Nanobody replacements at the surface of ribosomal protein bS20

Target, bacterial small ribosomal subunit protein bS20: MPLHGSAAKRHRQSEKRRLRNKMVKTRVRSSTRRFLEFVDEKAGEEAQNQYREVSSLLDRAVSKGVLHKNTAARKKRRLHKMLVSLR

Starting nanobody, numbered sequentially along the chain, as is the target: QVQLVESGGGSVQAGGSLRLSCAASGSISSDYALAWFRQAPGKGREGVAVIGHGSTYSDAVKGRFTISQDNAKNTLYLQMNSLKPEDTAMYYCAATDSFFYAGFSINPLLFEYWGQGTQVTVSS

Computed backbone of the complex, before any changes:
């Protein structure tokens, strides 16, 4: 259904934001998957490096409005517990 | 907030079958990854199966257990076939935001919500 004028503009902007948010979420998931693989392999240094990447992506997701800061903090803490358990 | 309640546990002889159910309060459809964990005496909780991005099973239960869900009933199931004495454990239903579930590892630290558990005992 084509939209015209300001309704069309709002639809396009809403769709662009939805797509960006999906891309941000996908990147967080992919980076988290890589971290979990390193944890499963007991590759401590690689896991630590990947944790920093996931943490950075979560912080960026908060600044972009994709995640609430409390959600990001909770996920970082959970992942960090796994990293610590490798010692 | 999600509340989870397991049922269907019990005692069965080796080779038998049981079906566990997990009733959830609140909406748990596409926003959550759902899982079964188990804990044998003296051991930590270990992942059994997760449903979220397809189904993932631990090597110990692959081929014998099937995880499924019924969104209309807001219920998670675990069909357990060919049960062995080493399957004896307290079984827990768990849920987490699907945004963070990554699909390969069934790590309990990823899961936010937990049921109280249902005991499964398999005798030889």
């Amino acid at each position: 259904m084509p939209l015209h004028g300001s309704a069309a503009k709002r639809h396009r902007q809403s769709e662009k934001r939805r797509l960006r948010n999906k891309m941000v979420k996908t990147r967080v998931r992919s980076s988290t998957r890589r971290f979990l693989e390193f944890v499963d392999e007991k590759a401590g240094e690689e896991a630590q490096n990947q944790y920093r990447e996931v943490s950075s992506l979560l912080d960026r997701a908060v600044s972009k409005g994709v995640l609430h800061k409390n959600t990001a903090a909770r996920k970082k803490r959970r992942l960090h517990k796994m990293l610590v358990s490798l010692r | 907030q999600v509340q989870l309640v397991e049922s269907g546990g019990g005692s069965v002889q080796a080779g038998g079958s049981l079906r566990l159910s997990c009733a959830a309060s609140g909406s748990i459809s596409s926003d959550y990854a759902l899982a079964w964990f188990r804990q044998a005496p003296g051991k930590g909780r270990e992942g059994v199966a997760v449903i979220g991005h397809g189904s993932t099973y631990s090597d110990a239960v692959k081929g014998r257990f099937t995880i499924s869900q019924d969104n209309a009933k807001n219920t998670l199931y675990l069909q357990m076939n060919s049960l062995k004495p080493e399957d004896t454990a307290m079984y827990y239903c768990a849920a987490t935001d699907s945004f963070f579930y990554a699909g390969f590892s069934i790590n309990p630290l990823l899961f936010e919500y937990w049921g109280q558990g249902t005991q499964v005992t398999v005798s030889s």

All structures here were computed, and every effect on binding is a prediction drawn from them, not a measurement.

1. The first round tested F104Q + E112D in the binder's CDR3, and predicted affinity stayed about level. One replacement exchanged an aromatic ring for a polar amide, and the other shortened an acidic side chain. Neither the starting design nor the variant could be placed reliably on the target, so no contacts could be compared. The starting design remained the parent sequence.

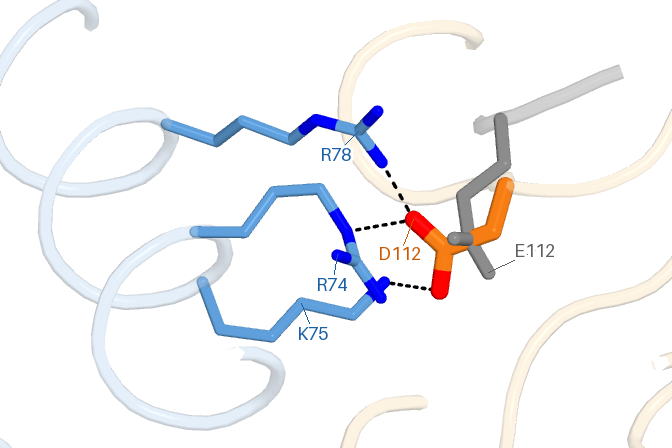
E112D near target R74, K75 and R78, with the old side chain in gray, the new one in orange and target residues in blue. Here and below, any dashes link polar atoms that lie close in one sampled model; a bond that most other predictions lack is treated as absent in the text.

2. Relative to the parent sequence, F99S + F100Y weakened the predicted association with the target. The pair made two neighboring CDR3 positions more polar, removing one ring and adding a hydroxyl to the other. Lost hydrophobic surface was a possible cause, but the binding mode was still uncertain and offered no evidence. The pair was dropped.

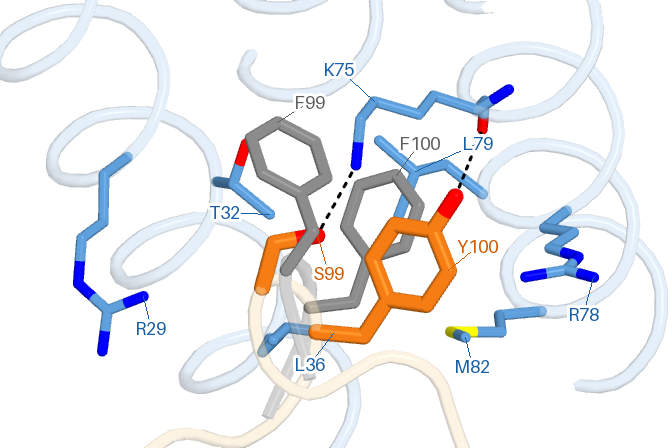
F99S + F100Y with target R29, T32, L36, K75 and L79, the parent binder laid onto the variant's pose.

3. The F99M + E112D change seemed to help predicted binding, and a credible complex emerged. In CDR3, the flexible M99 lay against target K25 and V28, while D112 formed salt bridges with target R74, K75 and R78, a basic cluster well suited to a carboxylate. E112D had brought no gain alongside F104Q, which hinted that methionine mattered, although neither replacement was tested alone. This variant became the parent sequence.

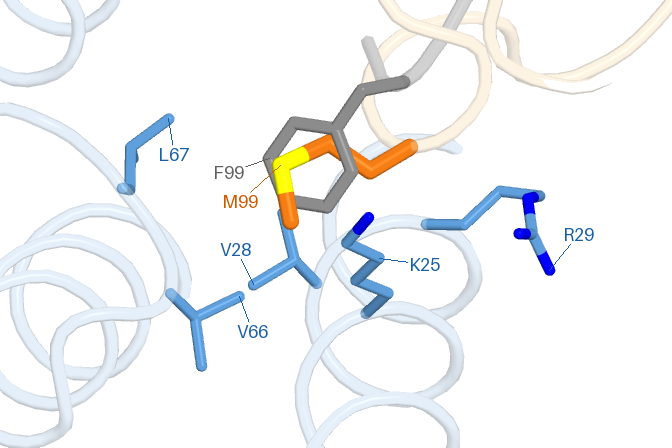
F99M with target K25, V28, R29, V66 and L67.

4. With N107G + D112N, predicted affinity fell sharply and the binder no longer had a well-defined position. Binder N107 had only grazed target M82, whereas D112 had engaged the basic cluster. Asparagine has nearly the shape of aspartate but no charge, so lost electrostatic attraction was the likelier cause, though glycine may also have loosened CDR3. Neither replacement was kept.

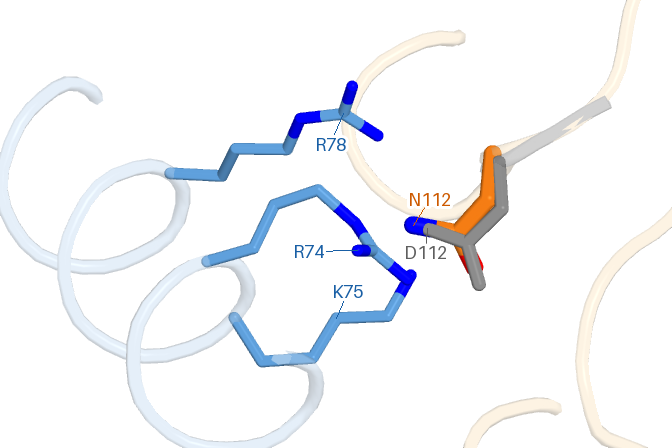
D112N with target R74, K75 and R78, the variant laid onto the parent's pose.

5. Compared with the parent sequence, N107Y + D112Y weakened the modeled association. Binder Y107 gained packing against target L36 and M82 and a hydrogen bond to D40, while Y112 rested on target R74 and R78 without the former salt bridges. Binder T96 and L110 also lost their hydrogen bonds to target K75, and F100 left target V28. The added aromatic contact apparently could not make up for these losses, and the parent stood.

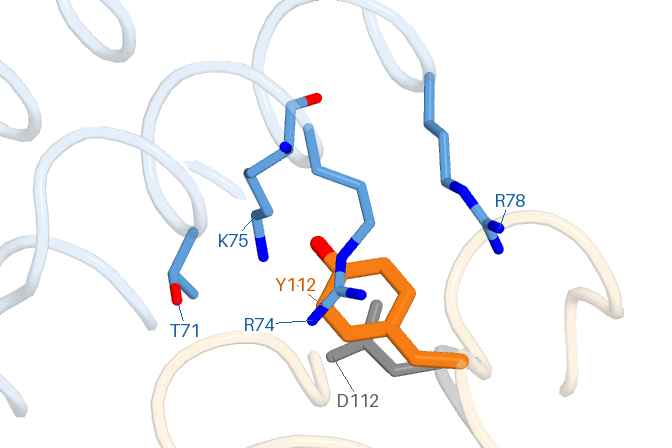
D112Y with target T71, R74, K75 and R78.

6. The L110R + F111W change appeared to hurt predicted binding and left the pose uncertain. Binder L110 had packed against target L36 and M82, and the backbones of L110 and F111 had hydrogen-bonded to target K75 and R78, respectively. Arginine brought positive charge to a greasy patch flanked by basic residues, and the larger tryptophan may have displaced the backbone. Both were discarded.

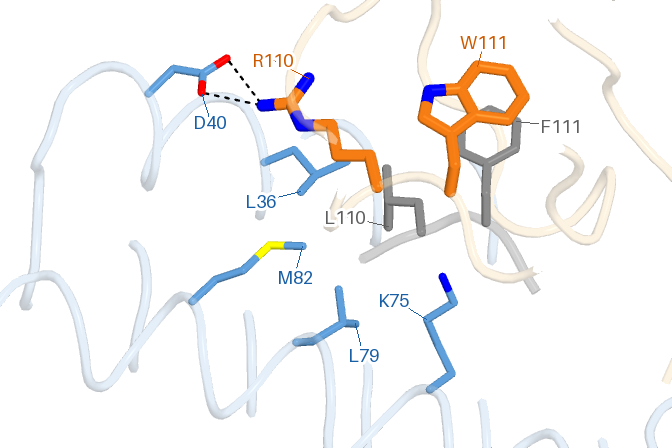
L110R + F111W with target L36, D40, K75, L79 and M82.

7. For S98M + Y101R + F111I + D112Y, all in CDR3, predicted affinity was far lower and no reliable complex was found. Binder S98 and Y101 had been in marginal contact with target R29, so an arginine at 101 risked repulsion. The set also removed the D112 charge and altered the residue whose backbone bonded to target R78. The effects could not be separated, and the parent sequence was retained.

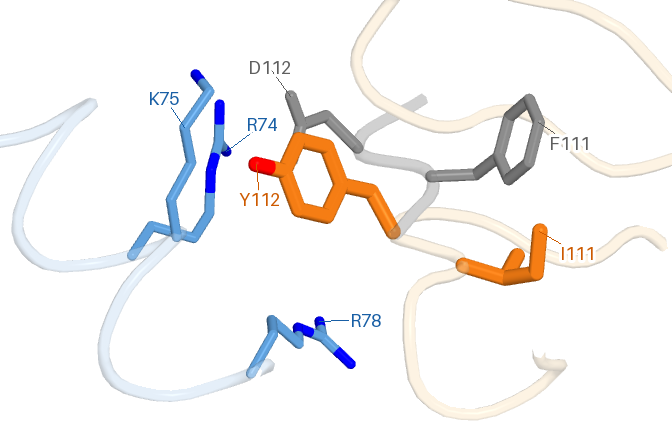
F111I + D112Y with target R74, K75 and R78.

8. Against the parent sequence, G52D + A102G strengthened the predicted association. In CDR2, where glycine had made no lasting contact, D52 formed a salt bridge with target R29. In CDR3, the packing of A102 on target R33 gave way to a backbone hydrogen bond from G102, perhaps permitted by glycine's flexibility. Binder S98 gained a hydrogen bond to R29, although F100 lost contact with target V28. The new polar pairings plausibly outweighed the lost packing, and both replacements were carried forward.

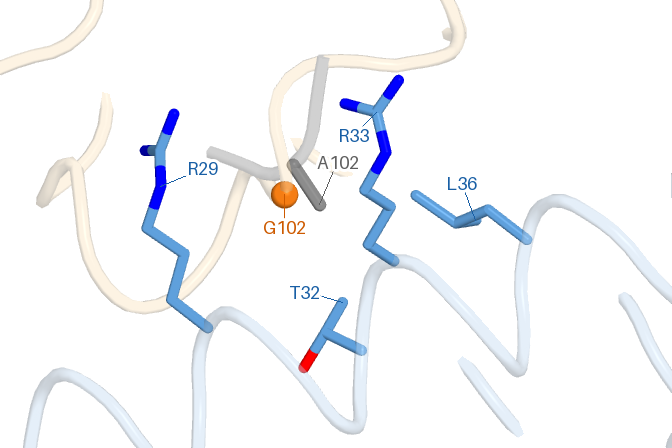
A102G with target R29, T32, R33 and L36.

9. The L34M + S98P change seemed to reduce predicted binding. Binder position 34, in CDR1, had no steady contact with the target as either residue. P98 preserved the backbone hydrogen bond to target R29 but lacked the hydroxyl for the side-chain bond. Hydrogen bonds from binder T96 to target K75 and from G102 to target R33 also disappeared, suggesting that the rigid proline had reshaped the loop. The pair was set aside.

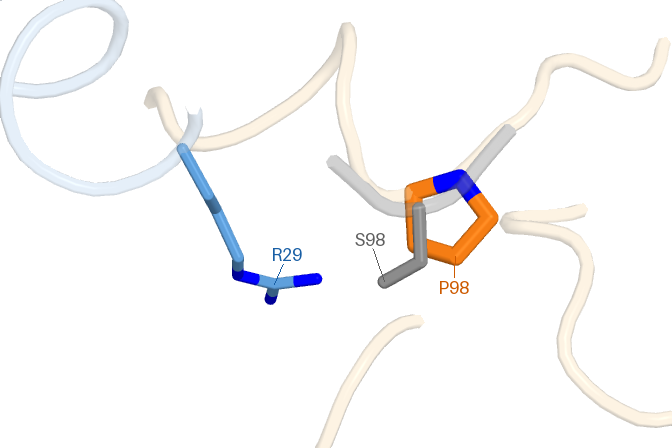
S98P with target R29.

10. Under D52W + G102W, predicted affinity went down. Binder W52 merely brushed target R29 in place of the salt bridge, and W102 packed against target R33 in place of the backbone hydrogen bond. Binder M99 gained target L67 and F100 exchanged target T71 for V28, while S98 lost its side-chain bond to R29. These arginines seemed better served by polar partners than by large rings. The parent sequence was unchanged.

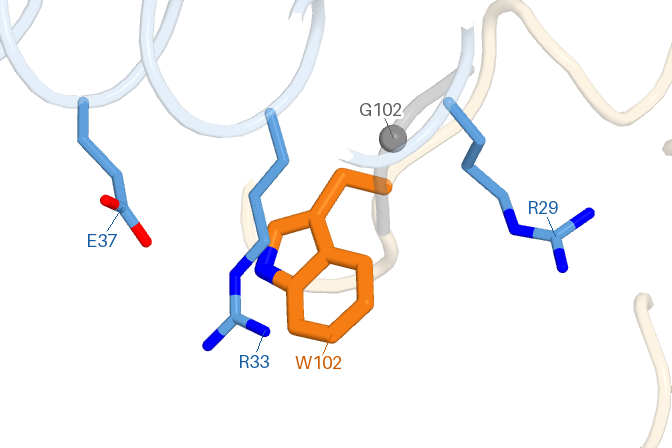
G102W with target R29, R33 and E37.

11. Relative to the parent sequence, H53G + T56K + S58A + Y101G strengthened the computed association. None of the three new CDR2 residues held a steady contact, and H53 had only skimmed target R29. In CDR3, Y101 had lightly touched target T32 and L36, whereas G101 lightly touched R29. Binder S105 now packed on target L36, and F100 moved from target L67 and T71 to V28. S98 lost its side-chain bond to R29, which was evidently dispensable. Removing an underused ring may have let the loop settle, but no replacement was isolated, and all four entered the parent sequence.

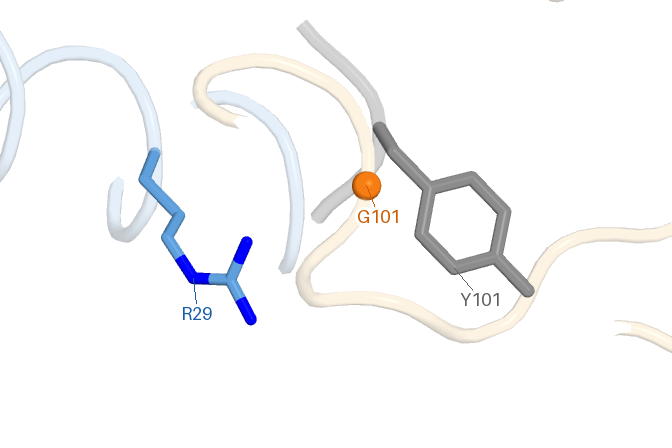
Y101G with target R29.

12. The D52G + S98Y + F100G + G103D change appeared to damage predicted binding severely, leaving no dependable pose. It removed both the D52 salt bridge to target R29 and the F100 ring, which had lain against target V28, L58 and K75. It also enlarged binder S98, whose backbone had bonded to R29, and G103, which had grazed target R33. Losing a charged and a hydrophobic anchor together was a reasonable explanation. The set was rejected.

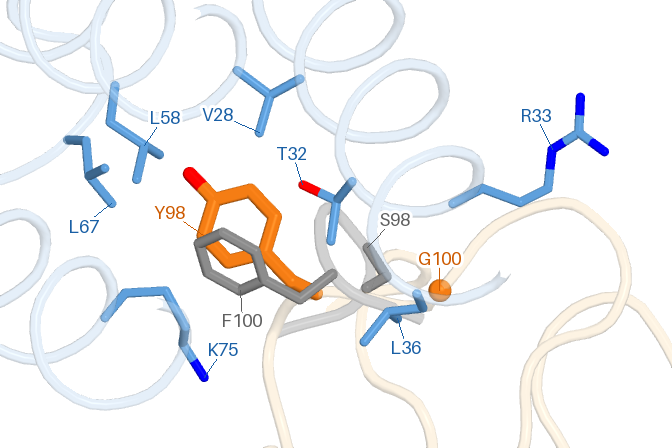
S98Y + F100G with target V28, T32, L58, L67 and K75, the variant laid onto the parent's pose.

13. With M99Y + D112Y, predicted affinity dropped steeply and the binding mode became uncertain. Binder M99 had packed on target K25 and V28 and shared a backbone-to-backbone hydrogen bond with R29. A rigid ring may have fitted there less well than methionine, consistent with the uncertain pose of the earlier F99 designs. However, the loss of the D112 salt bridges could also have accounted for the result. Neither replacement was adopted.

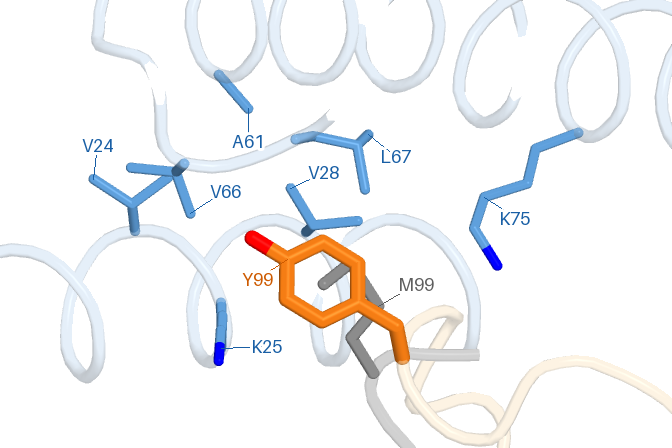
M99Y with target V24, K25, V28, V66 and L67.

14. Set against the parent sequence, S98W + D112W greatly weakened the predicted association. Binder W98 spread over target K22, K25, T26 and R29 and kept its backbone bond, while W112 covered target T71, R74, K75 and R78. F100 gained target L67, T71 and a backbone bond to K75, as L110 lost its own bond to K75. The salt bridges at 112 were gone, and broad packing on mostly charged side chains appeared a poor substitute. The parent was kept.

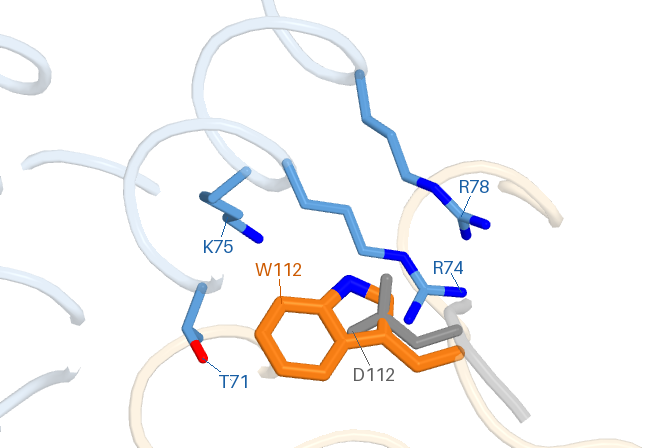
D112W with target T71, R74, K75 and R78.

15. The D52F + L109K change seemed to do great harm to predicted binding, and the pose was no longer trustworthy. Phenylalanine could not reproduce the D52 salt bridge to target R29. Binder L109 had packed against target K81 and M82, where lysine would probably face like charges from K81 and nearby R78. Either mismatch could have contributed, and both replacements were abandoned.

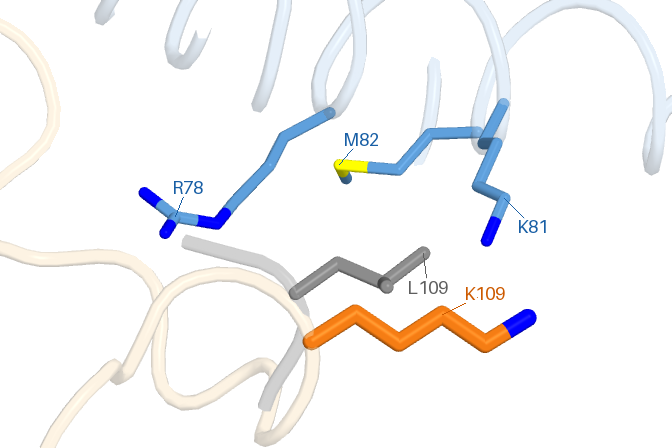
L109K with target R78, K81 and M82.

16. For K56G + S98I, predicted affinity was much lower. Binder position 56 held no steady contact before or after, but I98 lost the backbone bond that serine had made to target R29. The neighboring M99 lost its R29 bond too, F100 left target V28, and S105 left target L36. In return, L109 gained a backbone bond to target R78 and L110 packed on target M82. The branched isoleucine may have pulled this stretch of CDR3 out of register. The parent sequence stayed in place.

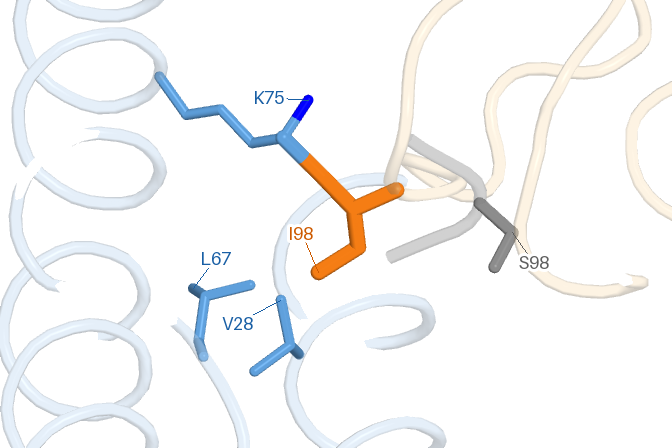
S98I with target V28, L67 and K75, the parent binder laid onto the variant's pose.

17. Relative to the parent sequence, T96V + F111Y strengthened the modeled association. Valine, similar in shape to threonine but nonpolar, gave up the hydrogen bond to target K75 and retained only a faint contact. Binder Y111 kept the backbone bond to target R78, with no new interaction from its hydroxyl. The contacts did not explain the gain. Both CDR3 replacements were carried forward.

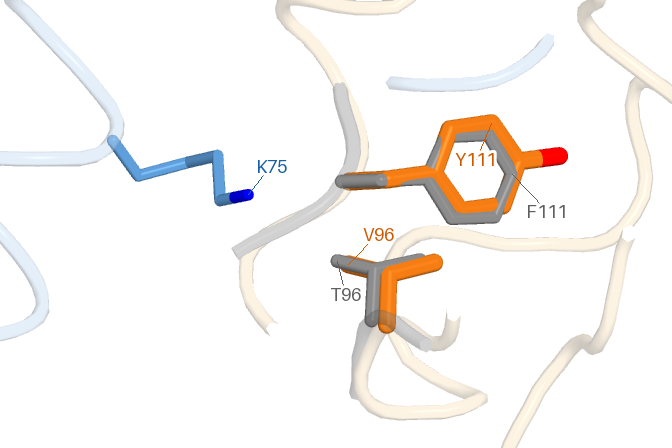
T96V + F111Y with target K75.

18. The V96Y + S98Y change appeared to hurt predicted binding badly. Binder Y96 had no steady contact with the target, and Y98 leaned on target R29 without the backbone hydrogen bond. M99 and F100 gained packing on target L67, and F100 also on T71. As in other rounds that enlarged residue 98, bulk may have disturbed the fit of the loop, though Y96 could have shared the blame. The pair was not retained.

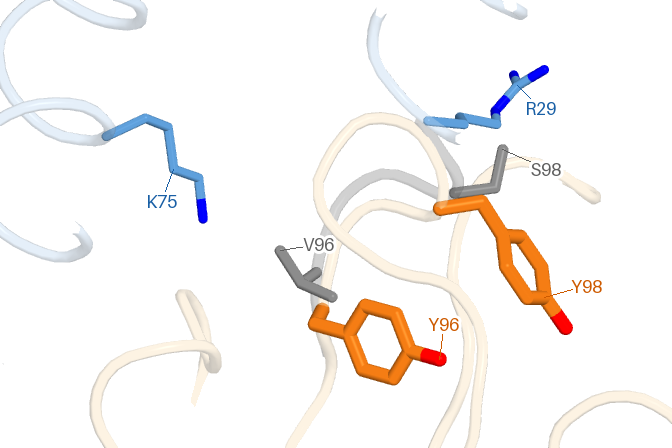
V96Y + S98Y with target R29 and K75.

The best design came from round 17 and carried G52D + H53G + T56K + S58A + T96V + F99M + Y101G + A102G + F111Y + E112D. It was predicted to bind far better than the start, with moderate confidence in the modeled interface.

Final nanobody: QVQLVESGGGSVQAGGSLRLSCAASGSISSDYALAWFRQAPGKGREGVAVIDGGSKYADAVKGRFTISQDNAKNTLYLQMNSLKPEDTAMYYCAAVDSMFGGGFSINPLLYDYWGQGTQVTVSS

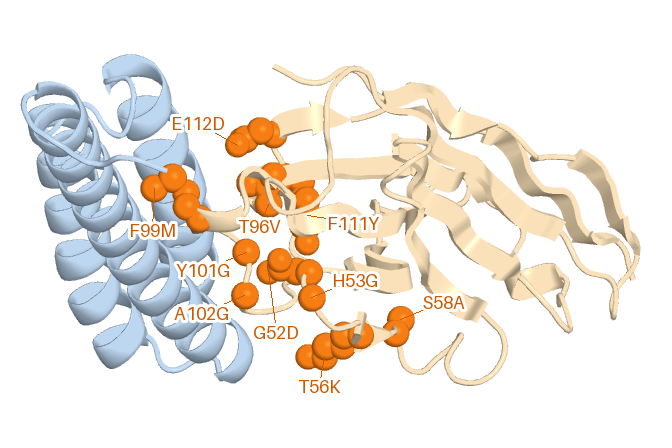
The final complex, with the target in pale blue, the binder in pale orange and side chains that differ from the start as orange spheres.

The predictions favored a binder that met this basic, helical surface with well-placed acids and a hydrophobic CDR3. Binder D112 paired with target R74, K75 and R78, and D52 with target R29. Between these sites, they favored flexible M99 against target K25 and V28, aromatic F100 against V28, L58 and K75, and leucines at 109 and 110 against K81, M82 and L36. The small polar S105 and N107 added packing on target L36 and M82.

Backbone hydrogen bonds completed the interface, from binder 98 and 99 to target R29, from 109 and 111 to R78, and from 110 to K75. The favored loop had serine at 98, glycines at 101 and 102, valine at 96 and tyrosine at 111. Because replacements always came in groups, these preferences remained inferences. The predictions argued against neutralizing either aspartate, placing positive charge at 109 or 110, putting bulk or proline at 98, and trading salt bridges for large aromatic rings, even where those rings covered more of the target.